The target is a putative cell morphology protein from Cellvibrionaceae.

Target sequence: MAFSNNHTLISRGTRLVGDLHFSGDLQLEGQIEGNIFAEASKDAKLVIADTGLIKGEIHVPVVVVNGRVEGNIHAAKHLELAKKAWVTGTVHYNVIEIVNGAKINGSLVNTNAADKSTTQDPVKSPEPTKLQGLSNS

Starting minibinder sequence: QFFSYEMKKALRKYGVVEITEDGRIILENFNLEDVGGKRVKFKSNEDIEKFLEYIAKKELEKNQ

Co-folded model of the target and the binder:
Amino acid sequence: MAFSNNHTLISRGTRLVGDLHFSGDLQLEGQIEGNIFAEASKDAKLVIADTGLIKGEIHVPVVVVNGRVEGNIHAAKHLELAKKAWVTGTVHYNVIEIVNGAKINGSLVNTNAADKSTTQDPVKSPEPTKLQGLSNS
Amino acid sequence: QFFSYEMKKALRKYGVVEITEDGRIILENFNLEDVGGKRVKFKSNEDIEKFLEYIAKKELEKNQ
Repeated sequence: MAFSNNHTLISRGTRLVGDLHFSGDLQLEGQIEGNIFAEASKDAKLVIADTGLIKGEIHVPVVVVNGRVEGNIHAAKHLELAKKAWVTGTVHYNVIEIVNGAKINGSLVNTNAADKSTTQDPVKSPEPTKLQGLSNS
Repeated sequence: QFFSYEMKKALRKYGVVEITEDGRIILENFNLEDVGGKRVKFKSNEDIEKFLEYIAKKELEKNQ
């Protein structure tokens, strides 16, 4: 049985400057300065290893951070901040898992509550309290 | 408004700087290890807010 996913490794010692578009799984052990985009309609997965560093924007549905991110993360399906994660910037998540040891310096924004591009209850009055989980994903 | 002044003060010890009216959670050097958690999963800001409330209450109980 052939493997159905692409697997890309950016090994330790590699530094990429520019935008990266990938499909399947991407494991980053090196450094990227620029933006990372997953191909649409796939459960693309980015794993940032403990040696990995990204400076820029991440638009990938499934992300596992175990290294350093300086910039914004847009993880439309799932985000895990593993033990050695160090994120500086804004994190847009649908589902987030945070493992003991992970560090965050910035903002957490739930995409279901913050991105109200879908219909919401028309009679809902403004509340100064918590955001609403509209999609119930 | 989600958290009392005392709870917000307790949370700042763990790097929770602000929880805005639009539900952004502003963190400065937040580290889950410092709050005694091992692994947590949040599907919404509500889940995170409940977790932070729990942490704030436990911190306030330490000062009894």

All structures and binding changes described here are computed predictions, not laboratory observations.

## Trial 1: I26L

What happens when I26L swaps one branched side chain for another in the binder's second strand? Predicted affinity is about the same, so the starting design remains the baseline. I26 only grazes the target's G106 and S107, while L26 rests against G106. The pose shifts: binder R24 gains contact with target S107, but binder F42 leaves target I98, and binder K43 loses its backbone hydrogen bond to target N110. These gains and losses may offset each other.

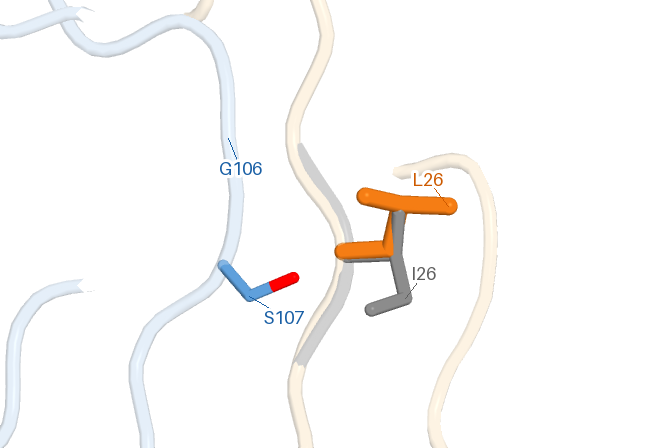
I26L beside target G106 and S107, with the old binder overlaid on the new pose, the old side chain gray, the new one orange and target residues blue. Each close-up shows one of several predicted models, with close polar atoms joined by dashes; only those that persist from model to model count as bonds in the text.

## Trial 2: L27H

How does the second strand respond to histidine, in L27H? The predicted loss is large, and the change is dropped. L27 lies against the target's I104 and L108 and pairs its backbone with that of target G106. With H27, the binder cannot be placed reliably. A likely reason is that a polar ring suits those hydrophobic neighbors poorly.

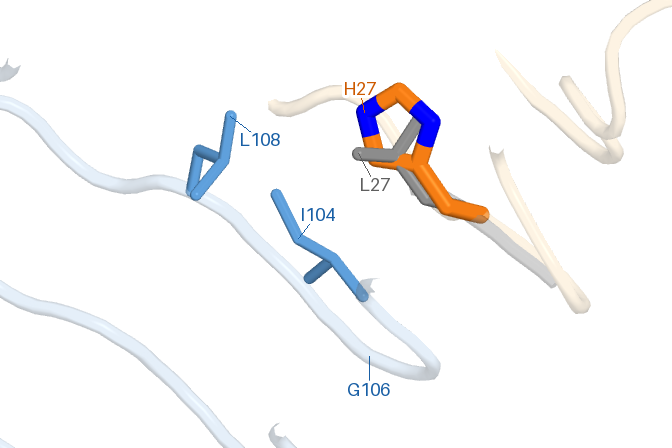
L27H with target I104, G106 and L108.

## Trial 3: F42L

What does F42L, in the binder's third strand, do to the design? It is expected to leave affinity roughly unchanged, and the baseline keeps F42. Both residues make a backbone hydrogen bond with target I96 and press against it. Leucine gives up the contact with target I98, and binder N45 loses its hydrogen bond to target Y93, while binder R24 gains contact with target S107. An aromatic ring seems unnecessary here if a sizable hydrophobic side chain still meets I96.

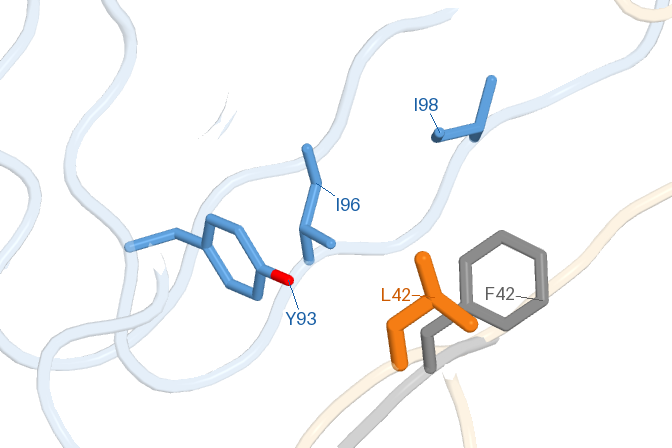
F42L with target Y93, I96 and I98.

## Trial 4: E46H

Does it matter that E46H removes a negative charge from the binder's second helix? The variant is level with the baseline by the score and is not kept. Neither residue touches the target consistently. The pose moves and binder F42 loses contact with target I98, apparently at little cost.

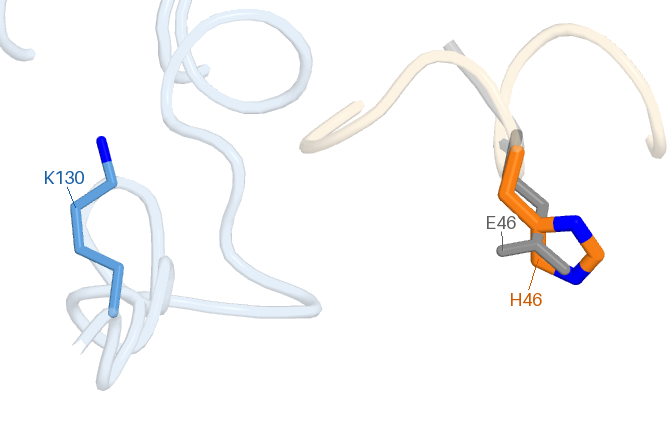
E46H with target K130.

## Trial 5: F42Y

What follows when F42Y adds a hydroxyl to the ring in the third strand? This is expected to reduce affinity, so F42 stays. Phenylalanine pairs with the backbone of target I96 and lies against I96 and I98, whereas the tyrosine variant has no dependable modelled placement. Since leucine is tolerated, the trouble may come from the added polarity or length at a hydrophobic site.

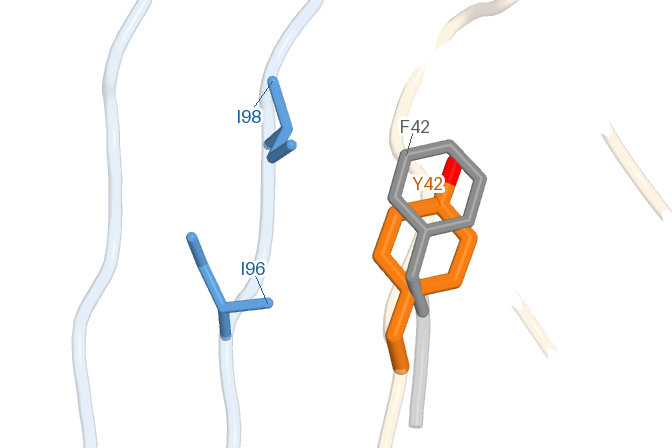
F42Y with target I96 and I98.

## Trial 6: F2P

How does the design fare with F2P, in the loop at the binder's N terminus? There is no clear predicted gain or loss, and the baseline stands. Neither phenylalanine nor proline has a lasting contact with the target, which may be why such different residues are interchangeable here.

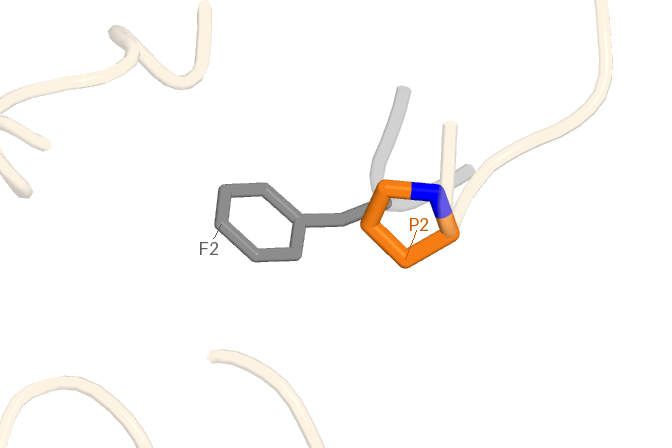
F2P, with the old binder overlaid on the new pose and no target residue near enough to draw.

## Trial 7: E33K

What is the effect of E33K, a charge reversal in the loop between the binder's second and third strands? Predicted affinity holds about steady, and the change is not carried forward. Although the pose shifts, lysine leans on target N100 just as glutamate does. That contact, with an uncharged partner, appears indifferent to the sign of the charge.

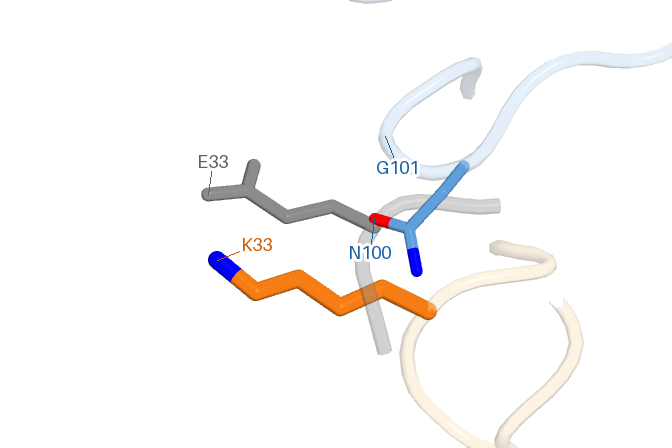
E33K with target N100 and G101.

## Trial 8: N45Q

What comes of lengthening an amide side chain in the second helix with N45Q? The variant is expected to be a stronger binder and becomes the baseline. N45 forms a hydrogen bond with target Y93, while Q45 instead rests on target A113. Binder R24 also gains contact with target S107.

Several interactions disappear: binder F42 with target I98, binder I48 with target Y93, and the backbone hydrogen bond from binder K43 to target N110. Glutamine's extra reach may allow a more comfortable fit, though the contacts alone do not show why the trade is favorable.

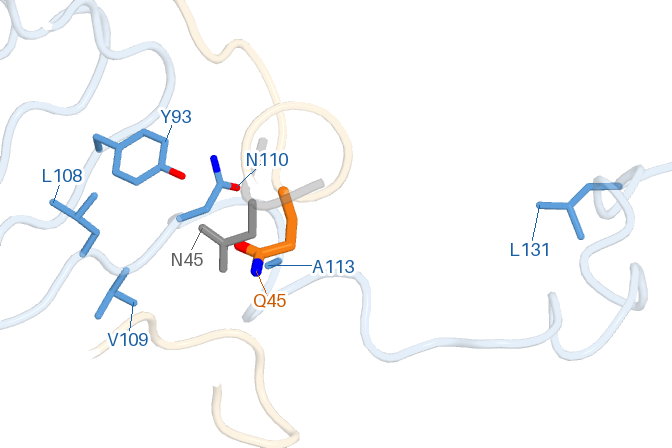
N45Q with nearby target residues, including Y93, N110 and A113.

## Trial 9: Y14F

Does removing a hydroxyl from the binder's first helix, through Y14F, make a difference? Affinity is expected to be much the same, so the baseline still carries only N45Q. Neither ring engages the target steadily, and the hydroxyl has no evident role at the interface.

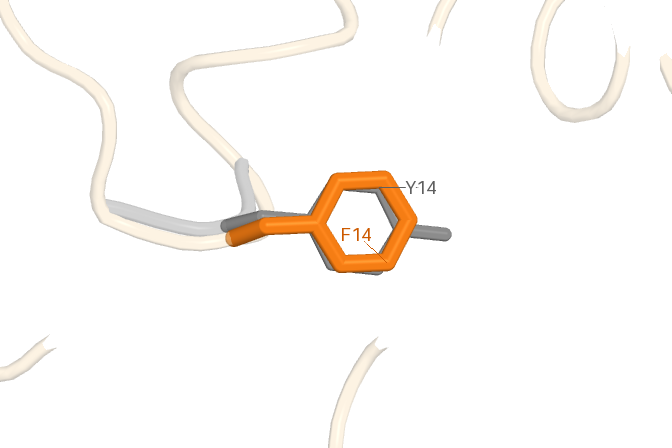
Y14F, with no target residue close enough to show.

## Trial 10: Q45M

How does methionine compare with the new glutamine in the second helix, in Q45M? It is inferior by the score, and Q45 is retained. The contact with target A113 vanishes, and methionine finds no stable replacement. Because both side chains are long and flexible, reach alone seems insufficient. The position may favor glutamine's combination of length and a polar tip.

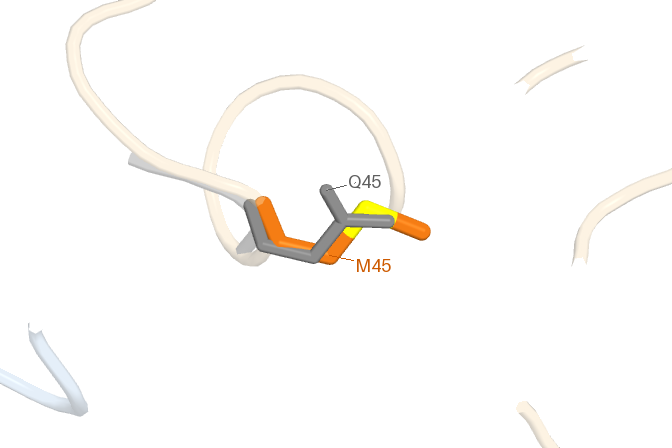
Q45M, with the old binder superimposed on the new pose and no target residue within drawing range.

## Trial 11: E53L

What happens when E53L trades a charged residue for a hydrophobic one in the second helix? Predicted affinity is higher, and E53L joins N45Q in the baseline. Neither residue makes a persistent target contact, so the interface does not explain the result. Leucine favors helices and might stabilize the binder's own fold, but that is only an inference.

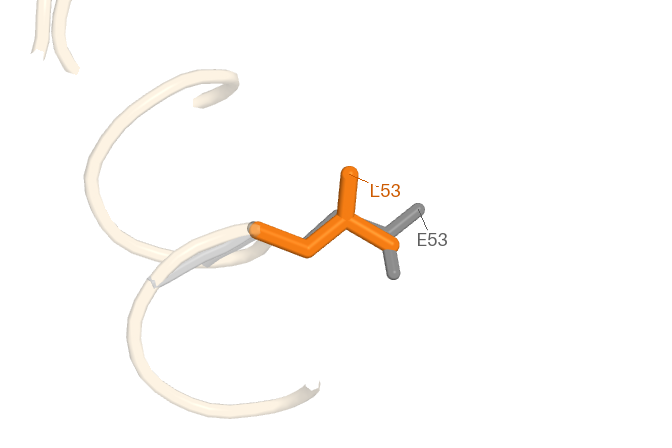
E53L, with the old binder overlaid on the new pose and no target residue close enough to appear.

## Trial 12: I48L

What does moving a side-chain branch do in I48L, also in the second helix? The variant is expected to be a weaker binder and is set aside. In the baseline, I48 only brushes the target's Y93 and L108, whereas L48 settles against L108. That closer contact does not account for the loss. Perhaps leucine's shape disturbs how the helix sits against the rest of the binder.

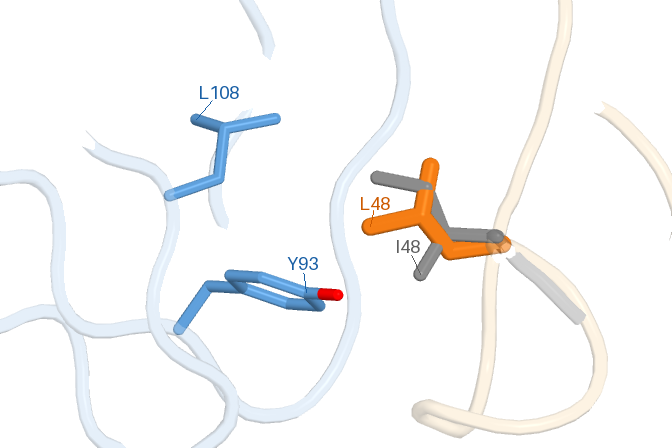
I48L with target Y93 and L108.

## Trial 13: K43M

How does K43M, in the loop after the third strand, affect the design? Predicted affinity is lower, so lysine stays. K43 lightly touches the target's N94 and V95, and methionine makes fuller contact with V95. Pairing hydrophobic groups sounds attractive, but the lost charge or the greater exposed hydrophobic surface may outweigh it. The contacts leave the cause open.

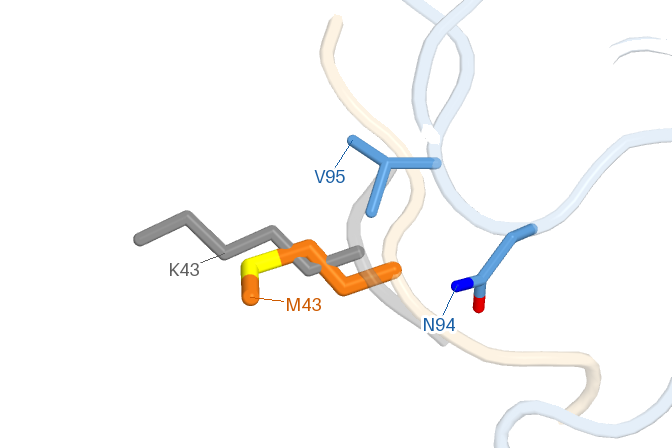
K43M with target N94 and V95.

## Trial 14: L32Y

What results from L32Y, which puts a large ring in the loop between the second and third strands? It brings a predicted loss, and the baseline keeps leucine. L32 nestles against the target's I98 and N100. Tyrosine preserves those contacts, adds target V99, and forms hydrogen bonds to the backbone of I98 and N100. Binder F30 also comes to lie on target I104.

The richer set of contacts does not explain the outcome. Fitting the ring may strain the loop, or the new hydrogen bonds may not repay the cost of stripping water from polar groups.

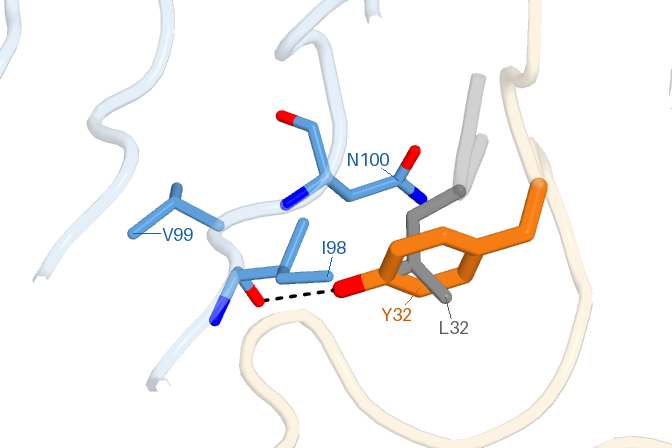
L32Y with target I98, V99 and N100.

## Trial 15: F42T

How does a small, polar, strand-favoring residue perform in the third strand, with F42T? The change is expected to reduce affinity greatly and is discarded. Threonine keeps the backbone hydrogen bond with target I96 but loses phenylalanine's packing against it. Elsewhere, binder V40 parts from target I98, and binder N29 loses a backbone hydrogen bond to target N105. Together with the leucine and tyrosine trials, this suggests that position 42 needs nonpolar bulk as well as backbone pairing.

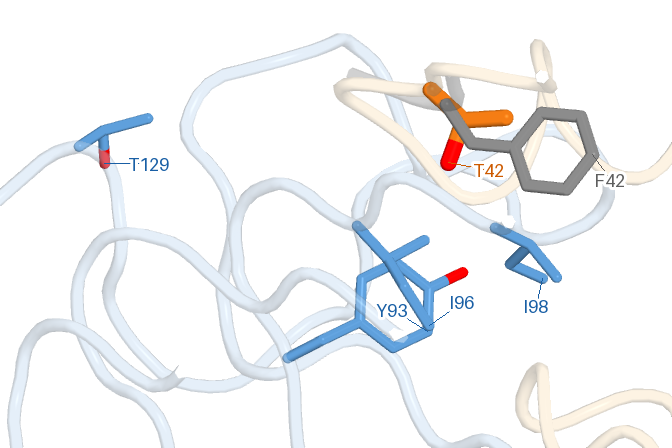
F42T with target Y93, I96, I98 and T129.

## Trial 16: G37V

What happens when G37V adds a side chain to the loop leading into the third strand? It is expected to enhance affinity greatly, and it enters the baseline alongside N45Q and E53L. G37 scarcely reaches target N100, while V37 makes a backbone hydrogen bond to it. Valine allows far fewer backbone conformations than glycine, so it may hold the loop in a shape suited to that bond.

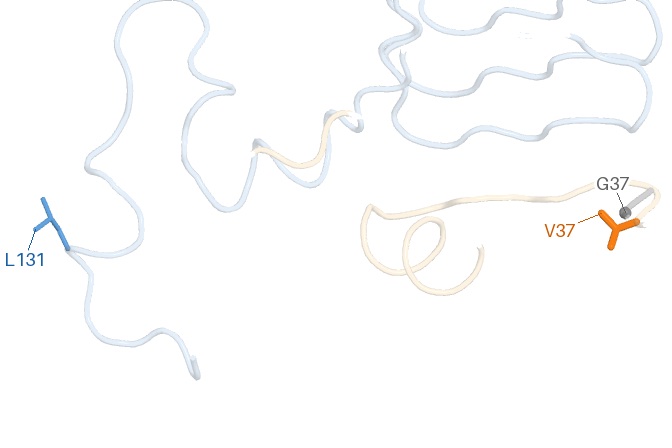
G37V with target L131.

## Trial 17: S44L

What does a larger, hydrophobic side chain do just before the second helix, in S44L? The two designs are comparable by the score, and serine remains. S44 skims the target's Y93 and N110, and L44 skims only N110. Binder K43 regains its backbone hydrogen bond to target N110, with no clear benefit. Leucine appears to find little surface to settle on.

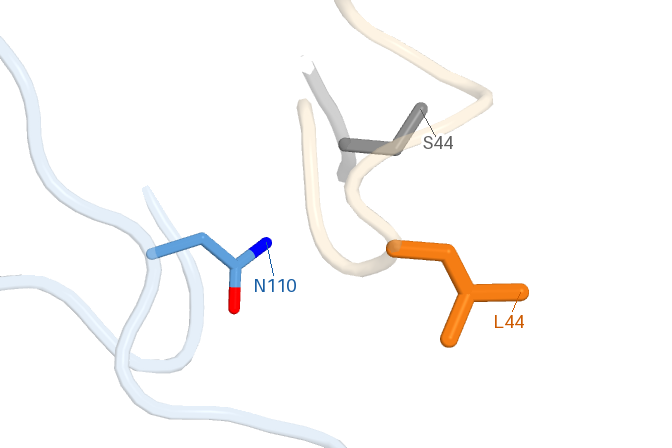
S44L with target N110.

## What the predictions favor

The best design overall carries G37V, N45Q and E53L, and its predicted affinity is far higher than that of the starting design. Its interface is modelled with confidence.

Final sequence: QFFSYEMKKALRKYGVVEITEDGRIILENFNLEDVGVKRVKFKSQEDIEKFLLYIAKKELEKNQ

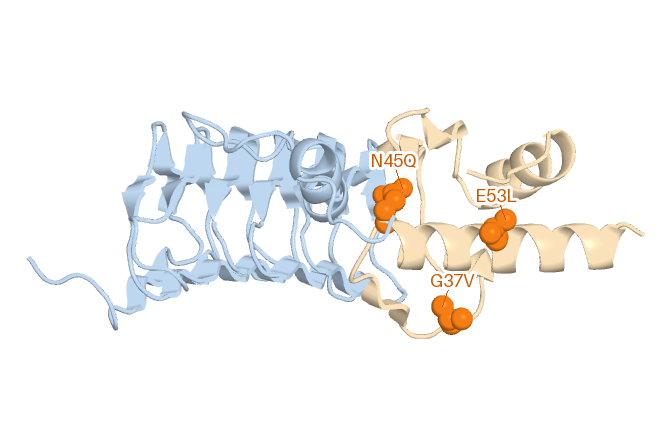
The whole final complex, with the target pale blue, the binder pale orange and side chains that differ from the start as orange spheres.

The predictions favor a binder that pairs its backbone with two stretches of the target. Binder I25, L27, N29 and F30 run along target L108, G106 and I104, while binder K38, V40 and F42 pair with target N100, I98 and I96.

Hydrophobic side chains support this pairing. The favored choices are leucine at binder position 27, against target I104 and L108; phenylalanine or leucine at 42, against target I96; and leucine at 32, which joins binder V40 on target I98. Around them, binder R24 forms a hydrogen bond with target S107, binder R39 forms a salt bridge with target E97, and binder K41 lies across target V95 and E97, although no trial tests alternatives to these basic residues.

Elsewhere in the binder, the predictions prefer valine to glycine at 37, where the backbone bonds to target N100, and glutamine to asparagine or methionine at 45. They also favor lysine at 43, isoleucine at 48 and leucine at 53. Neither Q45 nor L53 has a firm target contact in the final model, so their benefit may be indirect.

The changes to avoid most are polar replacements at binder positions 27 and 42. Added contact is also an unreliable guide, since L32Y, K43M and I48L each touch the target more closely and each lower predicted affinity.